Side-chain replacements in a minibinder against ribosomal protein bS16

The target is bS16, a protein of the small subunit of the bacterial ribosome: MAVKMRLTRIGKKHAPFYRIVITDSRNARDGKILENLGTYDALKSTLVQLHQERVEFWLGQGAVPTDSVKRIYAQHKKTAVAA

The starting design is a minibinder of 94 residues: PESEEERKRRILDVAERAVDRLEAEGYSKDLLDKAYDYAKPFIYGIEPPASERDRRAAERFLARVRAGEDVEEALMDYLREIIRSPAFREYLRQ

The site on bS16 comprises a loop from Lys13 to Pro16, a largely nonpolar patch around Tyr18, Ala42 and Leu43, and the basic residues Arg9 and Arg71. Helices 1 and 2 of the binder both meet the target's His14 and Leu43, while the loop after helix 2 reaches its Tyr18, Ala42 and Arg71. However reasonable they appear, all structures and binding effects described here are computed, not measured. Each mutant is made from the best design so far, called the template, and is compared with it.

1. The mutant K8R, Y44F, E47L, I82A scores far below the starting design. In the template, Lys8 of helix 1 hydrogen-bonds to the target's Ser45 and Ala42 backbone, and Tyr44 of helix 2 lies against its Pro16 and Leu43. The binder's loop residue Glu47 only grazes the target, and Ile82 in helix 4 has no lasting contact with it. The mutant cannot be placed reliably on bS16, and no single replacement can be blamed.

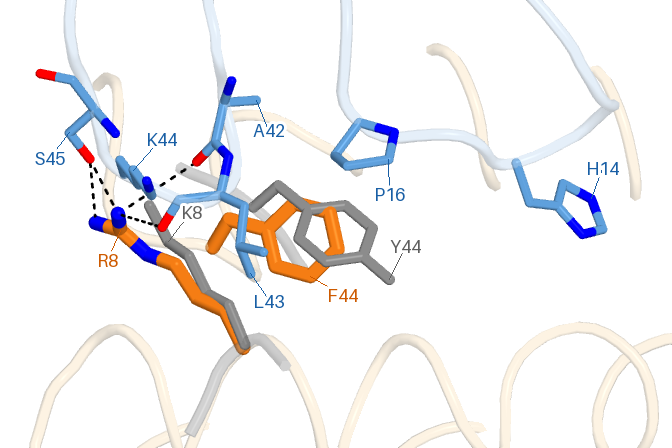
K8R and Y44F near the target's Pro16, Ala42, Leu43 and Ser45, with old side chains in gray, new ones in orange and target residues in blue. Each close-up shows one of several predicted models, with close polar atoms joined by dashes; only those that persist from model to model count as bonds in the text.

2. A15S is predicted to improve binding, and this mutant becomes the template. The binder's Ala15, in helix 1, rests against the target's His14. Serine keeps that contact and adds a hydrogen bond to the histidine. The gain probably comes from giving the imidazole ring a polar partner with very little extra bulk.

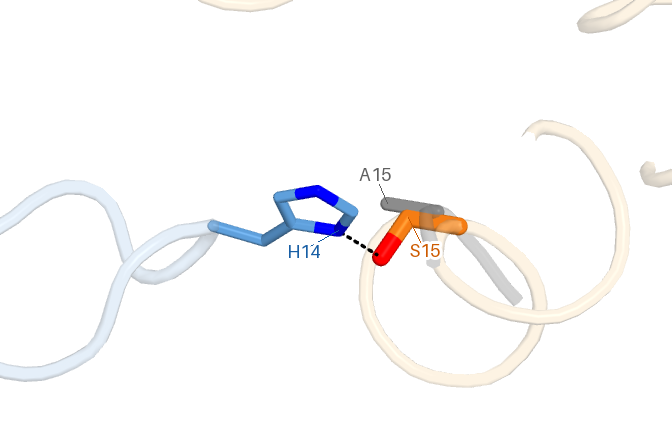
A15S beside His14 of the target.

3. D33E leaves the score essentially unchanged and is not retained. Asp33, in helix 2, forms a salt bridge with the target's Lys13. Glutamate preserves the bridge and, being a methylene longer, also touches and hydrogen-bonds to the target's His14. These added contacts bring no evident benefit here.

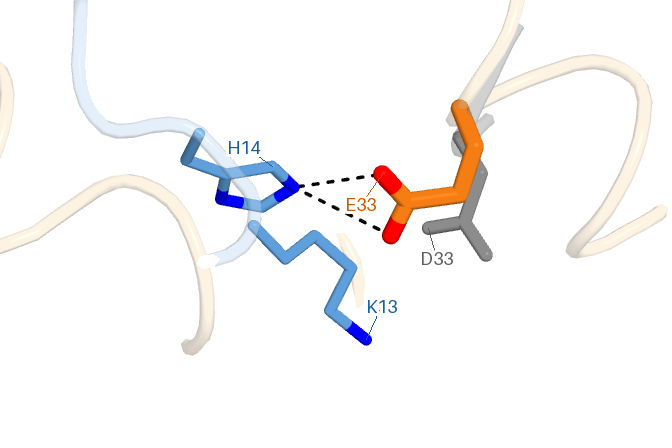
D33E with the target's Lys13 and His14.

4. L12V is predicted to impair binding severely. Leu12, in helix 1, sits against His14 and Ala15 of the target loop, whereas the valine mutant has no dependable binding mode. Valine is shorter, and its branched beta carbon suits a helix less well, so lost reach and a less stable helix are both possible causes.

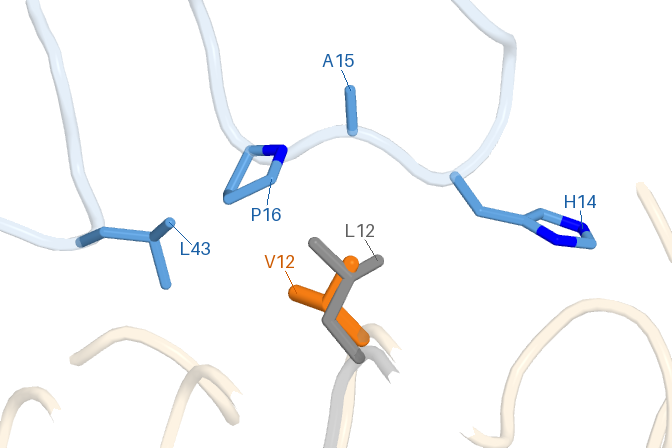
L12V among the target's His14, Ala15, Pro16 and Leu43.

5. With E16H and D33Y together, the design is far inferior by the score. Glu16 in helix 1 only brushes the target's His14, while Asp33 pairs with its Lys13. A bulky, neutral tyrosine cannot supply that salt bridge, which may account for the loss, but the replacements are not separated and the modelled complex is unreliable.

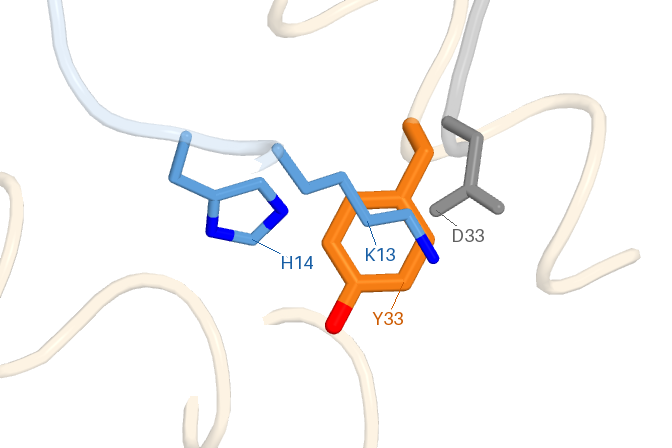
D33Y laid onto the template's pose, beside the target's Lys13 and His14.

6. K34R scores level with the template and is not adopted. Neither lysine nor arginine at this helix 2 position makes a persistent contact with bS16. The salt bridge from the binder's nearby Asp37 to the target's Arg9 disappears, apparently at little cost.

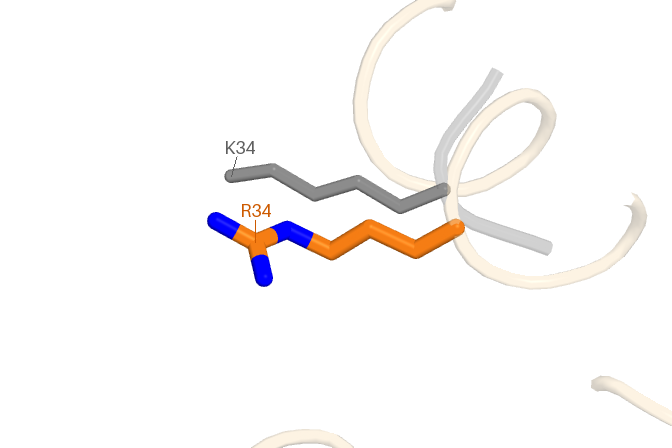
K34R, with no target residue close enough to be drawn.

7. V71A makes no appreciable difference to predicted binding, and the template stands. The position lies in helix 4 and engages the target with neither side chain, so the smaller residue seems simply to be tolerated.

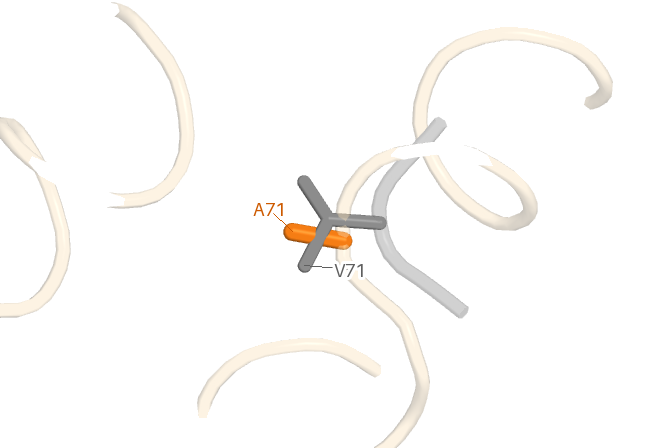
V71A, with no target residue within drawing range.

8. P41M scores far below the template. Neither residue at this helix 2 position holds a contact with bS16, yet the interface shifts. The binder's Tyr44 gains contact with the target's Ala42, and its Ile46 with the target's Leu7 and Tyr40. Meanwhile the target's His14 loses a backbone hydrogen bond from the binder's Tyr36 and packing from its Lys40. Removing proline may alter the shape of the helix, although these contacts do not explain so large a drop.

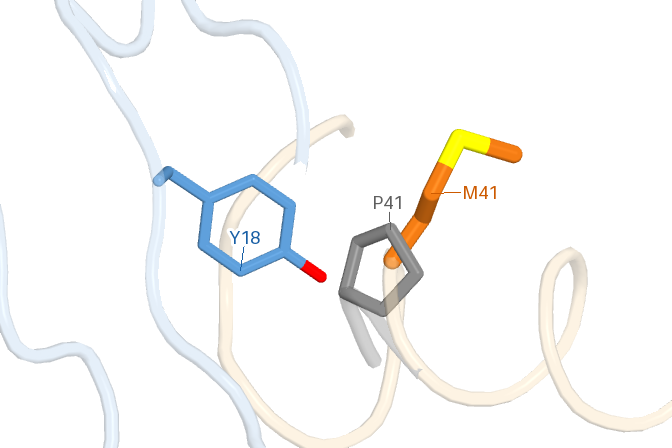
P41M near Tyr18 of the target.

9. The combination K29Y, D37N, I46A, E47I is expected to impair binding greatly. In helix 2, it removes a positive charge near the target's Lys13, but also the carboxylate that pairs with its Arg9. In the binder's loop, alanine lacks the bulk with which Ile46 covers the target's Tyr18 and Ala42, and an isoleucine side chain cannot reproduce the hydrogen bond from Glu47 to the target's Ser68. No trustworthy complex emerges, and the individual effects remain unresolved.

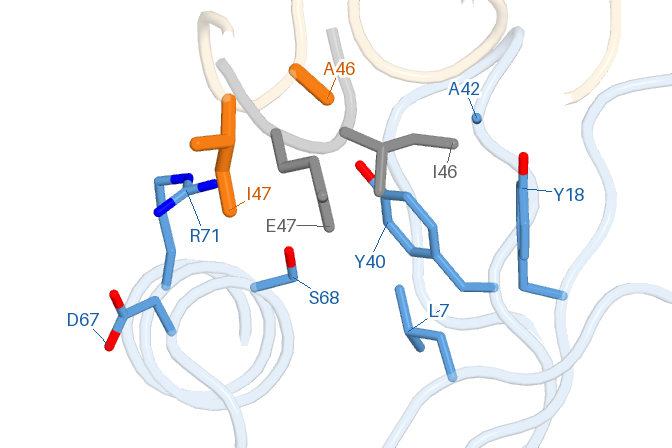
I46A and E47I laid onto the template's pose, near the target's Tyr18, Ala42, Ser68 and Arg71.

10. D33Q with E47S is far inferior by the score. Glutamine lacks the charge that Asp33 offers the target's Lys13, and serine may be too short to reach the target's Ser68 as Glu47 does. The mutant's placement is uncertain. As in mutant 5, the result is consistent with a need for an acid at binder position 33, without isolating it.

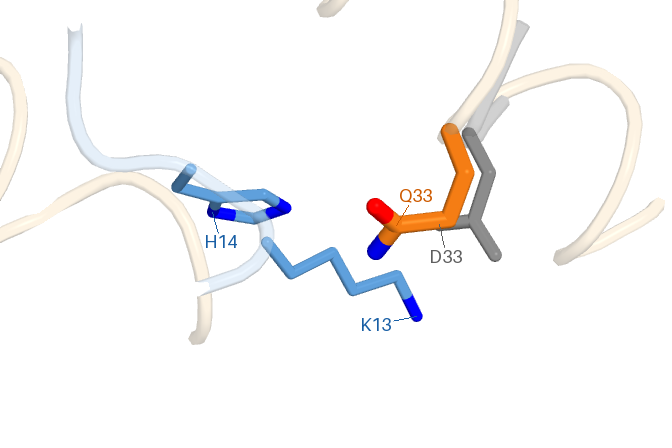
D33Q superposed on the template's pose, with the target's Lys13 and His14.

11. The mutant R9G, E16D, K40R, E47P scores far below the template. In the template, the binder's Arg9 leans on the target's Leu43, and Lys40 in helix 2 hydrogen-bonds to the target backbone at Lys13 and Ala15. Glycine removes the former side chain and may loosen helix 1, while arginine changes the geometry of the latter. Proline gives up the Glu47 side chain, a partner of the target's Ser68, and aspartate shortens the marginal Glu16. Without a credible bound structure, these causes cannot be distinguished.

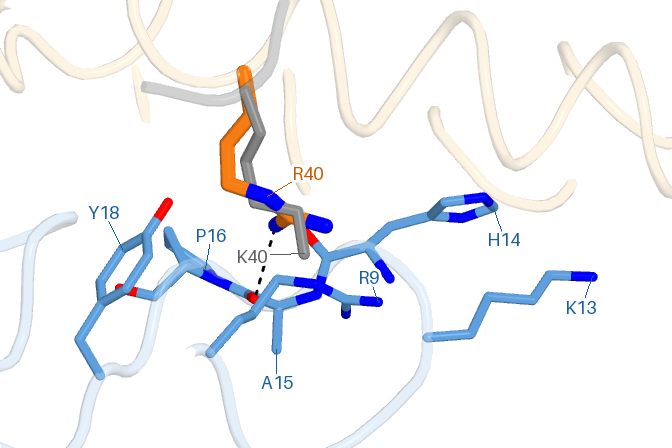
K40R with the target's Arg9, Tyr18 and Lys13 to Pro16.

12. Pairing E5W with L12V is predicted to impair binding sharply. Glu5, in helix 1, lies against the target's Leu43 and Lys44, but the mutant docks too uncertainly to show what tryptophan does there. Since L12V alone suffices for a large loss, the result shows only that tryptophan does not rescue it.

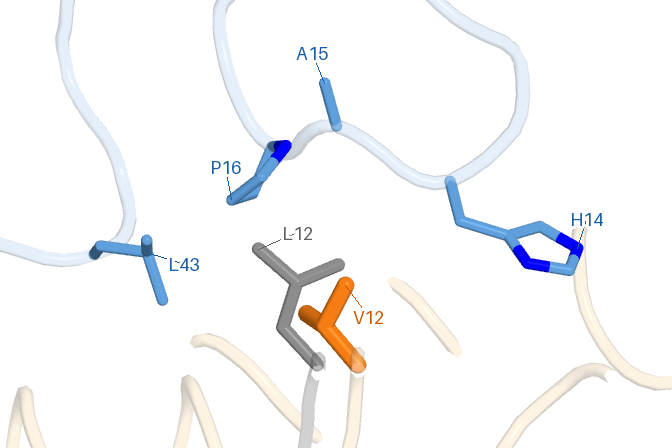
L12V beside His14, Ala15, Pro16 and Leu43 of the target.

13. L12V with D37E is far inferior by the score. Glutamate keeps the charge with which Asp37 pairs with the target's Arg9, while valine again shortens the side chain that meets its His14 and Ala15. No well-defined complex results. L12V is the likely cause and would mask any effect of D37E.

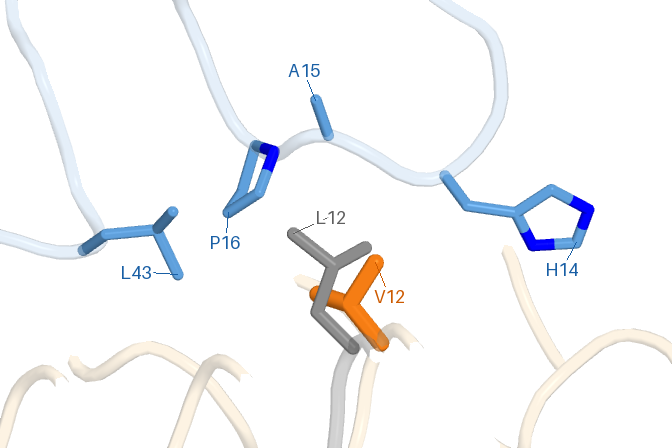
L12V facing the target's His14 to Pro16 and Leu43.

14. D33E with K40N scores above the template, and both replacements are carried forward. Glu33 again bridges to the target's Lys13 and hydrogen-bonds to its His14. Asn40 exchanges lysine's bonds to the target backbone at Lys13 and Ala15 for one at His14, a bond that the binder's Tyr36 now loses. It also hydrogen-bonds to the target's Tyr18 and touches its Arg9 and Pro16. Because D33E alone is neutral, the gain points to K40N, possibly in concert with Glu33. A short, neutral amide may suit this basic surface better than lysine.

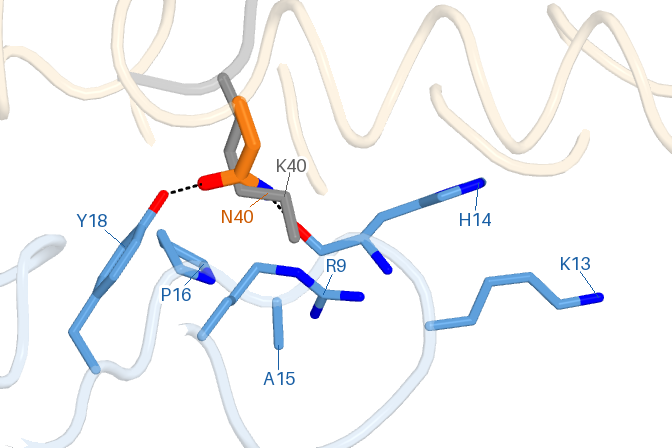
K40N among the target's Arg9, Lys13, His14, Ala15, Pro16 and Tyr18.

15. A63S is about equal to the new template by the score and is not kept. This helix 3 position makes no sustained contact with bS16 before or after, so the added hydroxyl finds no partner there.

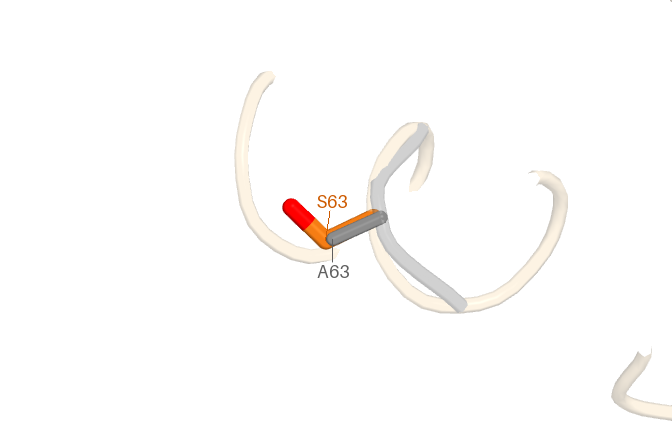
A63S, with no target residue near enough to show.

16. The mutant K34R, D37E, A58L, V71A is superior by the score and becomes the template. Glu37 keeps the salt bridge to the target's Arg9 and now also lies against that residue. The binder's Ile46 gains contact with the target's Leu7, while Glu33 ceases to pack against the target's Lys13. The other replaced positions do not engage bS16, and K34R and V71A are each neutral on an earlier template. D37E is thus the most direct explanation, though an indirect effect of Leu58 in helix 3, or of the combination, cannot be excluded.

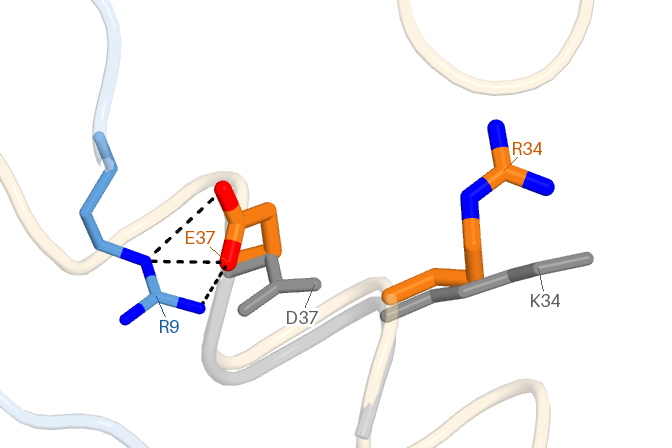
D37E and K34R with Arg9 of the target.

17. N40Y is predicted to impair binding strongly. Tyrosine keeps the hydrogen bond to the target's His14 backbone and presses against its Arg9, Pro16 and Tyr18, but the hydrogen bond to Tyr18 is gone. In helix 1, Ser15 loses its hold on the target's His14, and Leu12 parts from the target's Ala15. The large ring plausibly shifts the target loop relative to that helix.

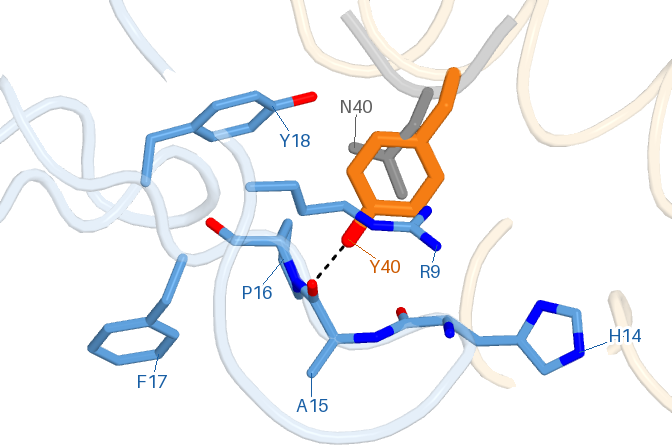
N40Y with the target's Arg9 and His14 to Tyr18.

18. Together, E5P, L12F, E37L and I46F score far below the template. Proline may disturb helix 1 where Glu5 meets the target's Leu43 and Lys44, and leucine cannot form a salt bridge with its Arg9. The phenylalanines may crowd the surfaces that Leu12 and Ile46 already cover. The complex is too poorly determined to decide among these explanations.

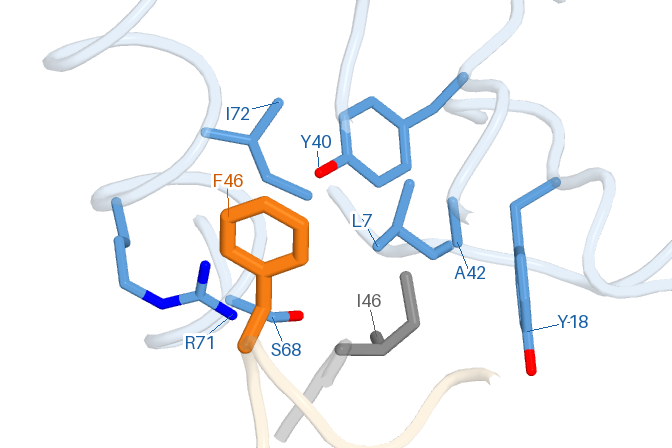
I46F laid onto the template's pose, among the target's Leu7, Tyr18, Tyr40, Ala42 and Arg71.

19. Y36Q with Y44F, both in helix 2, is far inferior by the score. Gln36 retains tyrosine's contact with the target's His14 and hydrogen-bonds to it, while Phe44 still meets the target's Pro16 but no longer its Leu43. The binder's Leu12 moves from the target's His14 and Ala15 to its Pro16 and Leu43, and Ser15 loses its hydrogen bond. As in mutant 17, a poorer fit of helix 1 around His14 may be responsible, although neither replacement is tested alone.

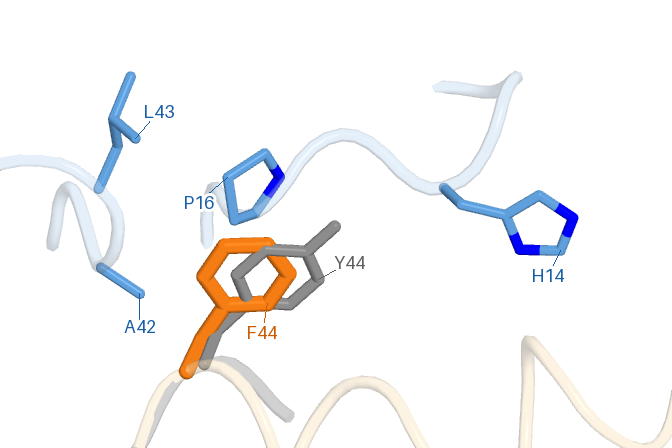
Y44F with the target's His14, Pro16, Ala42 and Leu43.

The best design overall is mutant 16, which carries A15S, D33E, K34R, D37E, K40N, A58L and V71A. It scores far above the starting design, and its interface is modelled with confidence.

Its sequence is: PESEEERKRRILDVSERAVDRLEAEGYSKDLLERAYEYANPFIYGIEPPASERDRRALERFLARVRAGEDAEEALMDYLREIIRSPAFREYLRQ

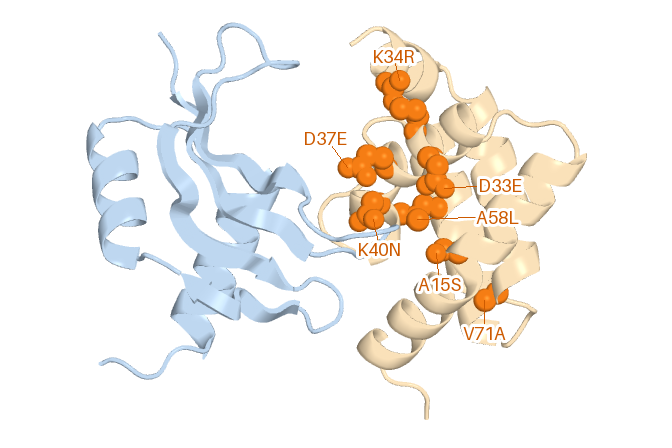
The final complex, with the target in pale blue, the binder in pale orange and side chains that differ from the start as orange spheres.

The predictions favor a binder that closely surrounds the target's His14, with leucine at binder position 12, a small hydrogen-bonding serine at 15, and Glu33 and Tyr36 from helix 2. Toward the basic surface around the target's Lys13 and Arg9, they favor acids at binder positions 33 and 37, though neither is shown to help on its own. At position 40 they favor a compact, neutral asparagine that bonds to both the target's Tyr18 and its His14 backbone.

The remaining anchors come from the starting design and are varied only in combination. The binder's Glu5, Lys8, Arg9 and Tyr44 gather around the target's Leu43. Its Ile46 offers an aliphatic side chain to the target's Leu7, Tyr18, Tyr40 and Ala42, and a backbone hydrogen bond to Arg71.

The predictions most clearly disfavor valine at binder position 12, tyrosine at 40 and methionine in place of Pro41, even though that proline has no steady partner on the target. Conservative replacements at positions 34, 63 and 71 are tolerated. New contacts alone do not ensure better predicted binding, particularly when they come at the expense of the fit around the target's His14.